# Mutating a minibinder against a bacterial IPT/TIG domain-containing protein

The target is a bacterial IPT/TIG domain-containing protein.

Target sequence: MQRYFGLILALLILGGCGSTADPLSSPPSVAIQSSPVIKRVSPTSGSTGETITIFGFGFSSEAAVNVITVGGTATTAQTYALVDPPTNGEVESLTFNVPSGASTGASGIFVTVFELTSNADIQFTVNP

Starting binder sequence: SDEFDEFIVEEAEYYKDEIVENMTLEDYAFFKFLYEYFVKNKPENASIFQRIATKYGEKIAKLQ

Predicted starting complex, target first:
Amino acid sequence: MQRYFGLILALLILGGCGSTADPLSSPPSVAIQSSPVIKRVSPTSGSTGETITIFGFGFSSEAAVNVITVGGTATTAQTYALVDPPTNGEVESLTFNVPSGASTGASGIFVTVFELTSNADIQFTVNP
Amino acid sequence: SDEFDEFIVEEAEYYKDEIVENMTLEDYAFFKFLYEYFVKNKPENASIFQRIATKYGEKIAKLQ
């Protein structure tokens, strides 16, 4: 039972290439999306150039689409991976390097995917 | 085609709770692929797939 829908979707998508016409034209009214969620950051501190991992869900599988803001400075993720087995809402991970413009001290880290911005309650400390 | 894309969206809306209930990590990866496909090609149809993925993440967050 658990895989029947996935098989049907895969067949329909692969067989239905090259669609361009759309008689419905109300894109703003249907663009409701859920925000990404950060559950954990590891390590919880780091200096410029160090690689940091964030765990959560709702990220993009294209690493560079994920914009992480740390210490008031935005950077893009270096890698994306699934967390197997998932636990505590940690379904996906992103890595990034602490950007050189990040302000030292503790602040909320958050990720923006397209126009959706995550929670910012997870703290990360930028070291001098 | 447009007909197949609309059918897929309608099926996802109709079965969303069952999909999340039975979802594996492999299924999650597949629904992320669908989300990325629709965001690039038919963004007006993409939201259901992100909502399904988000519900899975929330389910995993509640399993402690």
């Amino acid at each position: 039972m658990q895989r029947y829908f996935g098989l049907i979707l895969a067949l329909l998508i692969l067989g239905g290439c090259g669609s361009t016409a759309d008689p419905l034209s109300s894109p703003p009214s249907v663009a409701i999306q859920s925000s990404p969620v950060i559950k954990r950051v590891s390590p919880t501190s780091g200096s410029t150039g160090e690689t940091i991992t964030i765990f959560g869900f709702g990220f993009s599988s294209e690493a560079a689409v994920n914009v992480i803001t740390v210490g008031g400075t935005a950077t893009t993720a270096q890698t994306y991976a699934l967390v197997d087995p998932p636990t505590n809402g940690e379904v996906e991970s992103l890595t990034f390097n602490v950007p050189s413009g990040a302000s030292t001290g503790a602040s909320g880290i958050f990720v923006t995917v397209f126009e959706l911005t995550s929670n910012a309650d997870i703290q990360f400390t930028v070291n001098p | 085609s447009d007909e197949f894309d609309e059918f897929i969206v309608e099926e996802a809306e109709y079965y969303k709770d069952e999909i999340v209930e039975n979802m594996t990590l492999e299924d999650y990866a597949f629904f992320k692929f669908l989300y990325e496909y629709f965001v690039k090609n038919k963004p007006e149809n993409a939201s259901i797939f992100q909502r399904i993925a988000t519900k899975y993440g929330e389910k995993i967050a509640k399993l402690q």

All structures and binding effects described here are computational predictions, with no experimental measurement behind them.

Round 1. A29G, in the binder's second helix, leaves predicted binding about the same. Alanine only grazes target Leu82, and glycine does likewise, so the methyl group seems to contribute little. The binder shifts and its Gln50 loses a hydrogen bond to the backbone of target Gly58, at no clear cost. The starting design remains the current lead.

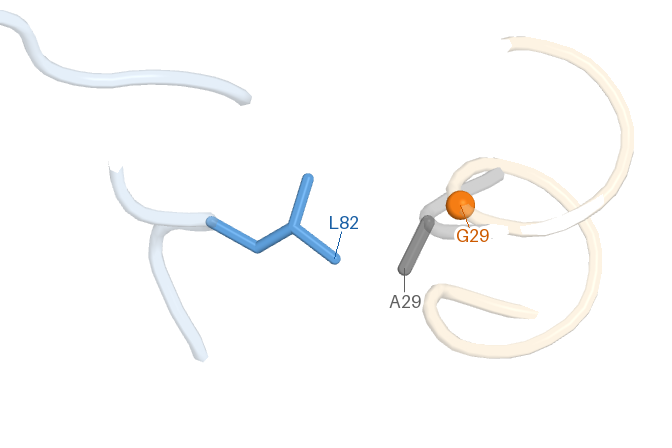
A29G beside target Leu82, with the old side chain in gray, the new residue in orange and the target's residues in blue. Here and below, any dashes link polar atoms that lie close in one sampled model; a bond that most other predictions lack is treated as absent in the text.

Round 2. S1E at the binder's N-terminus and E44Q in helix 3 together make no real difference to the prediction. Both positions are peripheral: residue 1 brushes the target around Cys17 before and after, while residue 44 trades a glancing contact with target Asp22 for one with Leu24. Binder Phe4 also moves from target Leu12 to Leu14. Neither mutation is kept.

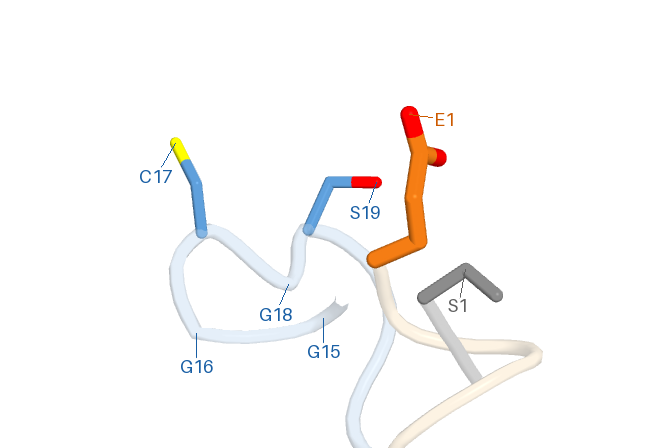
S1E alongside the target stretch from Gly15 to Ser19.

Round 3. With E36D and V39A, both in helix 2, predicted affinity increases. Binder Glu36 hydrogen-bonds to target Ser60 but lies near another negative charge, target Glu62. In a shifted pose, the shorter Asp36 avoids that pairing, keeps the Ser60 bond and adds bonds to the side chain and backbone of target Ser61. Binder Ala39 still rests against target Phe114, now joined by binder Lys40. The richer hydrogen bonding is a plausible cause, although neither mutation is tested alone. Both enter the current lead.

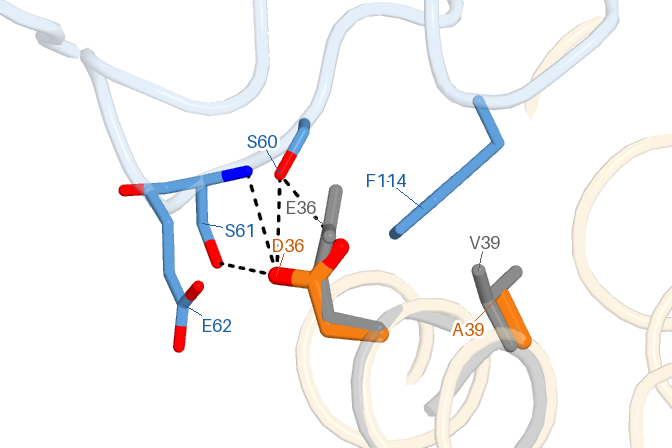
E36D and V39A with target Ser60, Ser61, Glu62 and Phe114, the old binder overlaid on the new pose.

Round 4. K32A, in helix 2, comes out ahead in the prediction. In the current lead, binder Lys32 has already lost its original salt bridge to target Glu92 and holds only a hydrogen bond to the backbone of target Phe59. Alanine gives that up and sits lightly against target Ser61 and Tyr80. Perhaps a long, charged side chain without a countercharge costs more here than its hydrogen bond repays. K32A is carried forward.

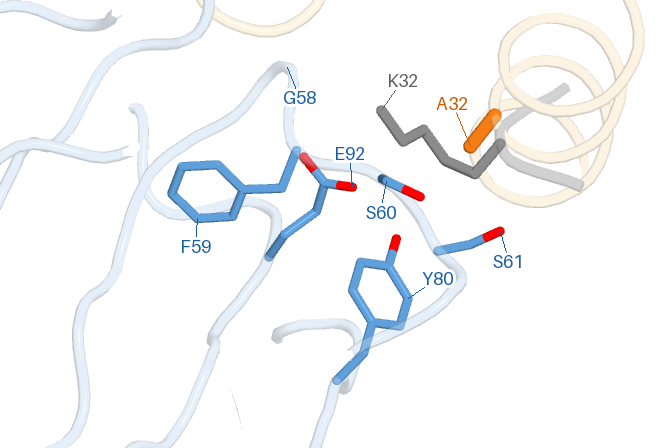
K32A among target Phe59, Ser61, Tyr80 and Glu92.

Round 5. Q50E, in helix 3, makes predicted binding far weaker. Binder Gln50 lies against target Ser34 and Leu116, but the glutamate variant cannot be placed reliably on the target, so there are no new contacts to compare. The two side chains are similar in size, which suggests that the added charge or the lost amide donor is poorly tolerated in this particular sequence. The mutation is dropped.

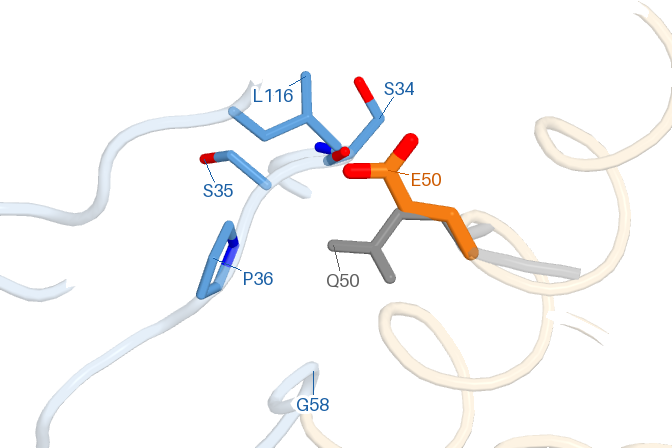
Q50E, overlaid on the earlier pose, with target Ser34, Gly58 and Leu116.

Round 6. Y15M, in helix 1, is expected to hurt. Binder Tyr15 has no consistent contact with the target, while methionine just reaches target Leu12 as the pose shifts. Such a faint contact does not explain the loss, and the tyrosine may matter more within the binder itself. Tyr15 stays.

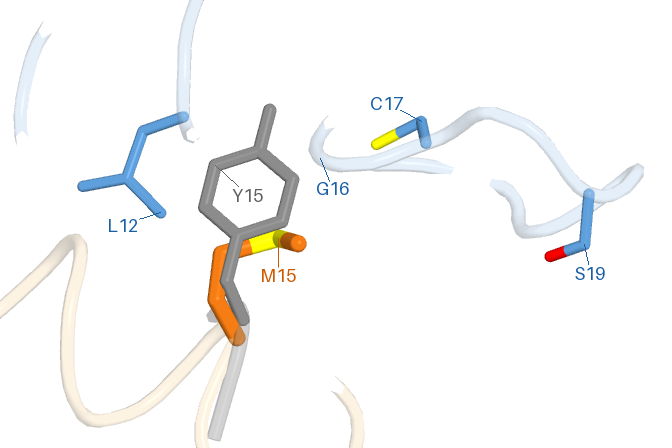
Y15M near target Leu12, Gly16, Cys17 and Ser19.

Round 7. Y15F, at the same position, comes out behind the current lead in the prediction. Neither ring engages the target steadily. The only chemical difference is the hydroxyl group, so this result and the methionine result hint that the position suits a side chain with a polar end. The current lead is unchanged.

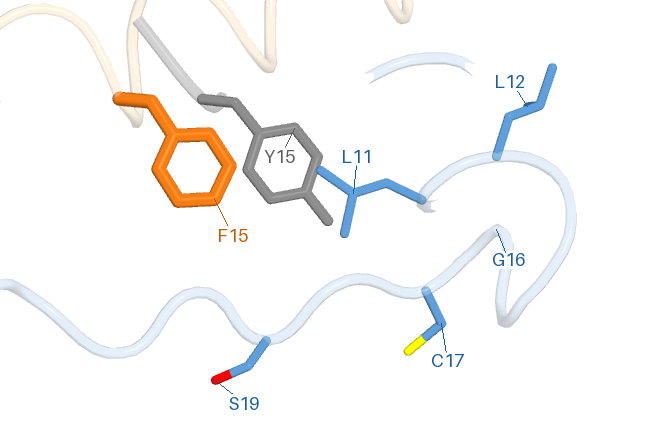
Y15F with target Leu11, Leu12 and Cys17.

Round 8. When E18V in helix 1 is paired with L25V in helix 2, predicted affinity decreases sharply. Binder Leu25 spans target Leu82, Asp84 and Pro86, and the shorter valine no longer reaches the proline. Binder Val18 gains a contact with target Tyr4, as does binder Asp27 with target Phe5, but these do not compensate. Lost packing and valine's modest helix propensity could both contribute, and the blame cannot be divided. Both mutations are discarded.

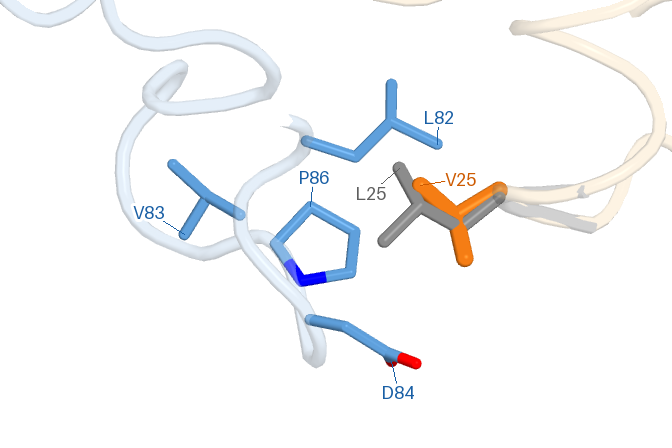
L25V with target Leu82, Asp84 and Pro86, the old binder overlaid on the new pose.

Round 9. The helix 2 pair Y28D and F30M is far inferior by the score, and the model finds no dependable binding arrangement. In the current lead, binder Tyr28 lies against target Leu82, Val91 and Glu92 and hydrogen-bonds to Glu92 and the Gly58 backbone, while binder Phe30 touches target Ile8. Aspartate would remove the ring and bring a negative charge toward target Glu92. That makes Y28D the likelier cause, though it is not isolated. Neither is kept.

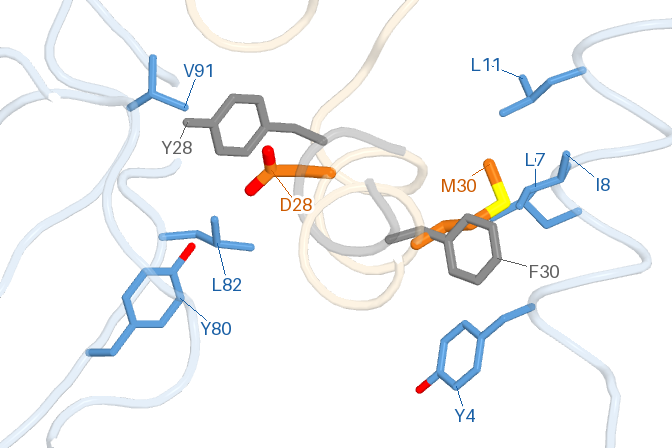
Y28D and F30M, overlaid on the earlier pose, with target Ile8, Tyr80, Leu82 and Val91.

Round 10. F7L, in helix 1, gives stronger predicted binding. At this stage neither phenylalanine nor leucine holds a stable contact with the target, and binder Phe30 loses its packing against target Ile8. The contacts therefore do not account for the gain, although leucine might fit better among the binder's own helices. F7L joins the current lead.

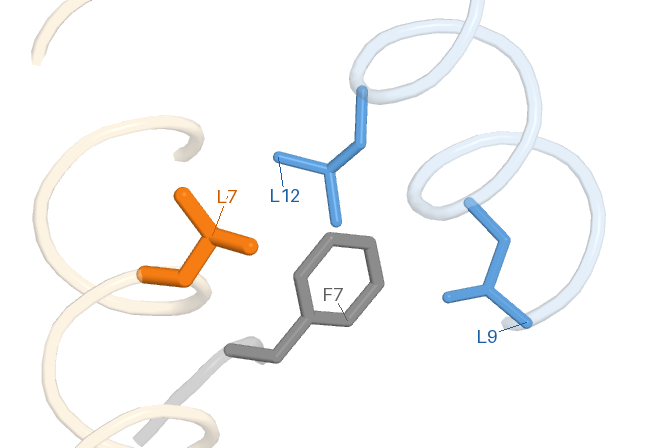
F7L with target Leu9 and Leu12.

Round 11. D27N and L34V, both in helix 2, fall far behind in the prediction. Binder Asp27 leans on target Tyr4, a contact that asparagine loses as the binder moves. Position 34 has no lasting contact with the target in either form, but a β-branched valine could unsettle the helix that carries much of the interface. Either mutation may be responsible, and both are dropped.

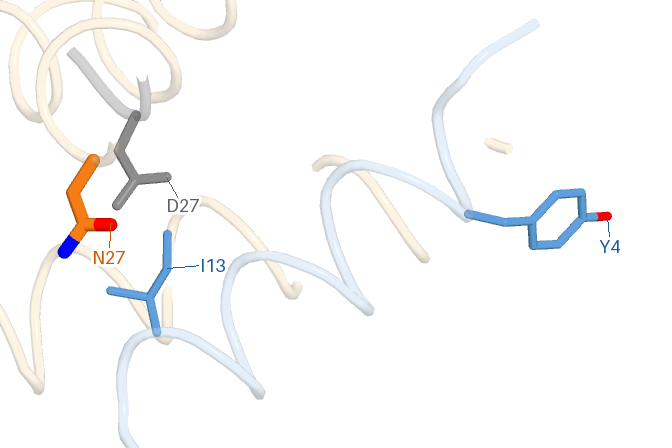
D27N with target Tyr4 and Ile13.

Round 12. E11I, in helix 1, is expected to hurt considerably. Both glutamate and isoleucine pack against target Leu12, so offering that leucine a hydrophobic partner is not enough to help. The pose changes, and over in helix 3, binder Thr54 loses a hydrogen bond to target Ser34. The harm may thus be indirect, through how the whole binder sits. Glu11 is retained.

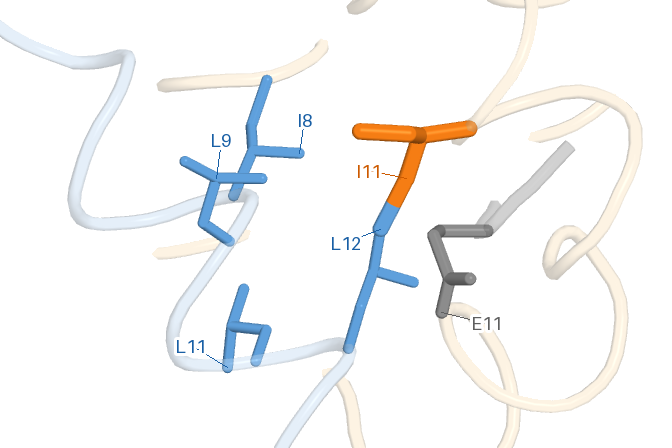
E11I beside target Ile8, Leu9, Leu11 and Leu12.

Round 13. Combining Y14F in helix 1 with L25H in helix 2 makes predicted binding much weaker. Binder residue 14 has no regular target partner before or after. Binder His25 keeps target Leu82 and Asp84 but misses Pro86, just as valine does, and the shifted binder again loses the bond from its Thr54 to target Ser34. The repeated pattern suggests that leucine's nonpolar reach to the proline matters, though each test includes a second mutation. The current lead stands.

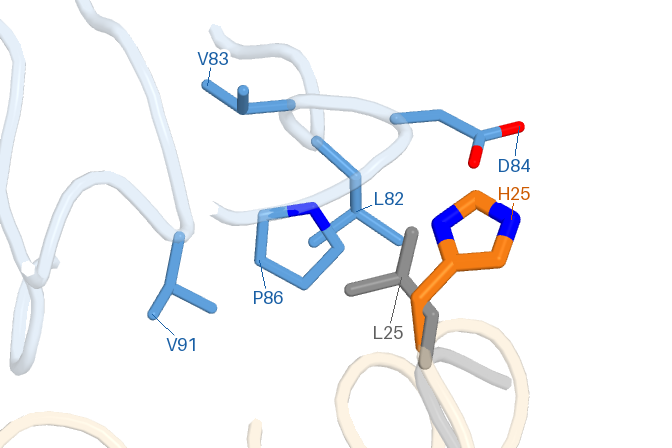
L25H with target Leu82, Asp84, Pro86 and Val91.

Round 14. Y35R in helix 2 and Q50E in helix 3 together are superior by the score. Binder Tyr35 only packs against target Phe114. Arginine preserves that contact and adds hydrogen bonds to the backbone of target Gly58 and Phe59, a natural match between its guanidinium donors and a loop's carbonyl oxygens. In the adjusted pose, binder Asp36 also meets Phe114. Binder Glu50 stays on target Leu116 but lacks glutamine's contact with Ser34 and its bond to the Gly58 backbone. Q50E alone is very damaging in round 5, so arginine may make it tolerable by taking over at Gly58 or offsetting its charge, although F7L has also arrived since then. Both mutations are carried forward.

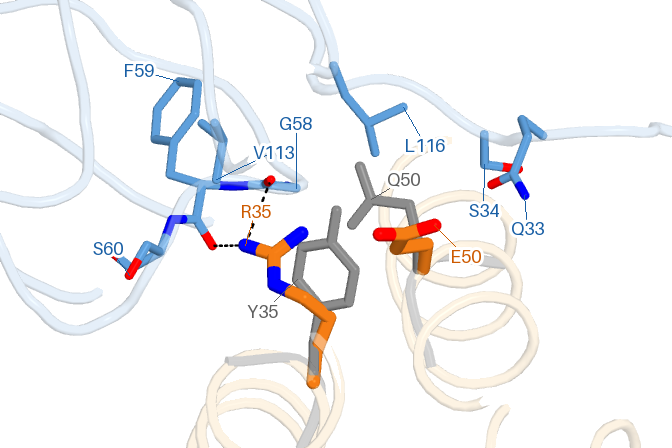
Y35R and Q50E with target Ser34, Gly58, Phe59 and Leu116, the old binder overlaid on the new pose.

Round 15. Y14E in helix 1 and A61E in helix 3 leave predicted affinity essentially level. Binder position 14 still has no steady partner. Where binder Ala61 only skims the surface, glutamate packs against target Lys39, Phe57 and Gly89 and forms a salt bridge with the lysine. However, the binder shifts and its Thr54 comes off Phe57. The gain and loss may cancel, or the salt bridge may be worth little in competition with water. Neither mutation is adopted.

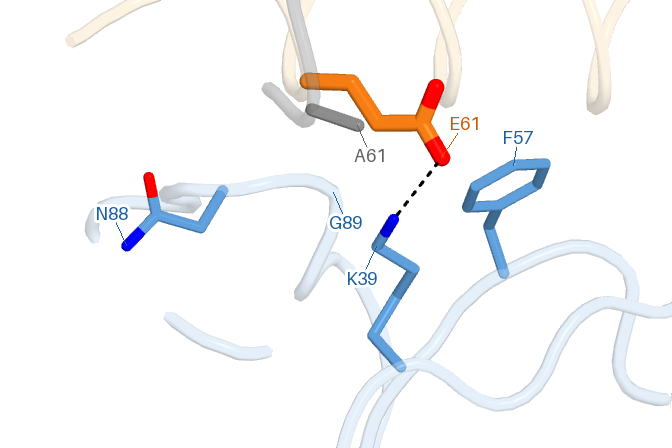
A61E with target Lys39, Phe57, Asn88 and Gly89.

Round 16. E10R in helix 1 and E26K in helix 2 roughly tie with the current lead in the prediction. Neither position makes sustained contact with the target before or after, which probably explains why reversing both charges matters so little. The pose moves and binder Thr54 loses its packing against target Ser34. The glutamates stay.

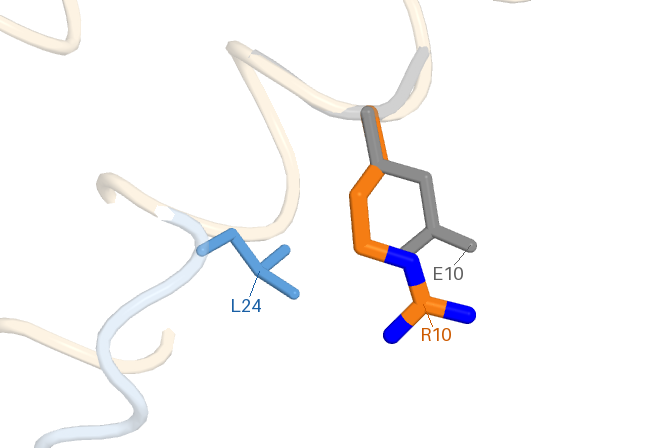
E10R with target Leu24, the old binder overlaid on the new pose.

Round 17. With A32T in helix 2 and the reversion E50Q in helix 3, predicted affinity decreases. Binder Gln50 keeps target Leu116, regains Ser34 and hydrogen-bonds to the backbone of Ser34 and Gly58. As the pose shifts, binder Tyr28 picks up target Leu82, and binder Glu58 picks up target Phe57. Binder Thr32 edges up to target Phe59, Ser61 and Glu92, where alanine now makes no steady contact. These added contacts do not explain a loss. A preference for a small residue at 32 would agree with round 4, but the two mutations are not separated. Both are set aside.

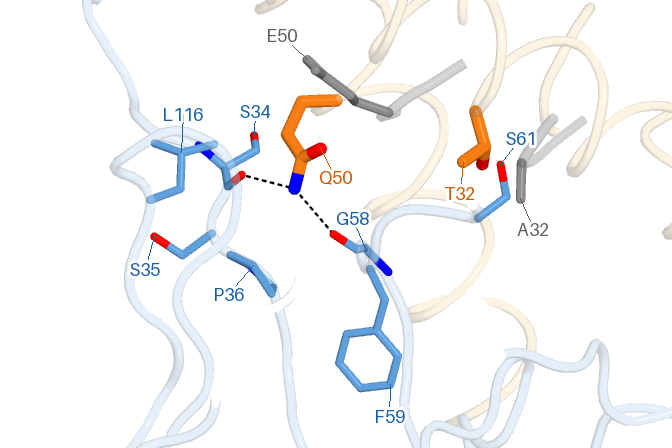
E50Q and A32T with target Ser34, Gly58, Phe59, Ser61 and Leu116.

Round 18. Y15R, in helix 1, has no appreciable effect on predicted binding. The pose shifts, but arginine, like tyrosine, finds no persistent partner on the target. Its tolerance, set against the losses with methionine and phenylalanine, fits a preference for a polar end here, though those rounds use an earlier lead. Tyr15 remains.

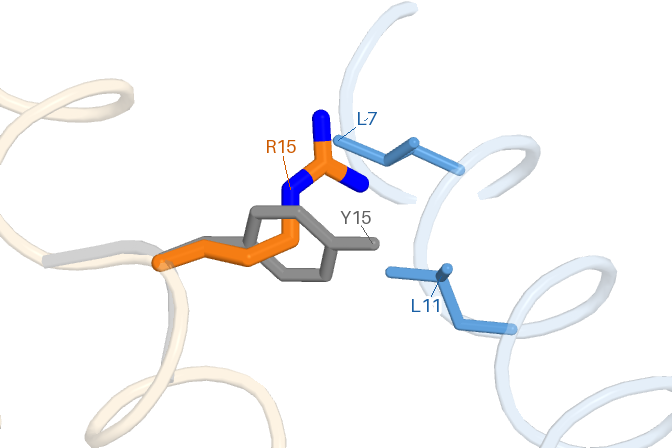
Y15R with target Leu7 and Leu11, the old binder overlaid on the new pose.

Round 19. G57L, in helix 3, comes out far behind in the prediction, with no trustworthy placement on the target. Binder Gly57 lies just within reach of target Phe57, Gly89 and Val91. Having no side chain probably lets the helix approach closely, and leucine would crowd that space. Even a residue with faint contacts can be hard to replace. The mutation is dropped.

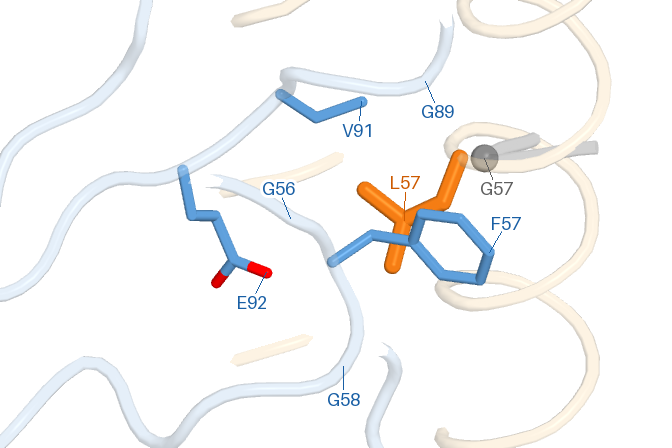
G57L, overlaid on the earlier pose, with target Phe57, Gly89 and Val91.

The best design overall is the one from round 14, carrying F7L, K32A, Y35R, E36D, V39A and Q50E. Its predicted binding is far stronger than that of the starting design, and its interface is modelled with confidence.

Final binder sequence: SDEFDELIVEEAEYYKDEIVENMTLEDYAFFAFLRDYFAKNKPENASIFERIATKYGEKIAKLQ

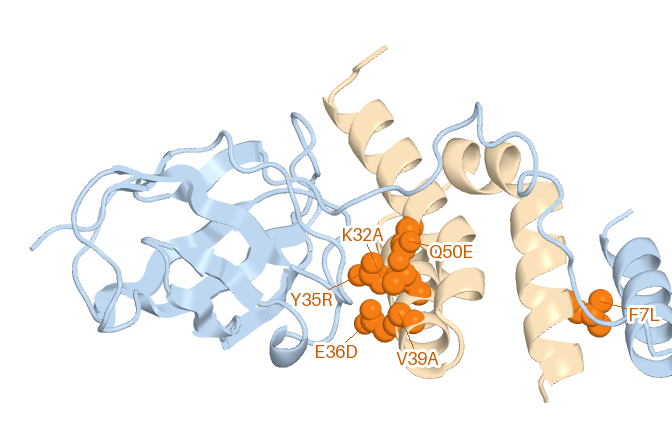
The whole final complex, with the target in pale blue, the binder in pale orange and the side chains that differ from the start as orange spheres.

The predictions favor a binder whose second helix supplies well-placed hydrogen bonds to the target loop from Gly58 to Ser61. Binder Arg35 offers a long donor to the loop's backbone, and Asp36 a short acceptor for its serines. Both also surround target Phe114, together with binder Ala39 and Lys40, and that lysine pairs with target Glu62. Earlier in the helix, the favored residues are a leucine at 25 that reaches target Pro86, a tyrosine at 28 that combines packing with bonds to target Glu92 and Gly58, and a small alanine at 32. Much of this evidence comes from paired mutations, so individual contributions are inferred.

On helix 3, the favored design keeps glycine at 57, with binder Thr54 against target Ser34 and Phe57, Tyr56 against target Val91, and hydrophobic Ile60 across the target loop from Pro86 to Val91. Binder Glu50 rests on target Leu116 and fares well only in designs that also carry Arg35. Helix 1 contributes little direct contact beyond binder Phe4 on target Ile13, yet the predictions prefer leucine at 7 and disfavor the nonpolar replacements tried at 11 and 15. They also argue against adding bulk at 32 or 57, giving up binder Leu25 or Tyr28, and assuming that more contacts alone mean stronger predicted binding.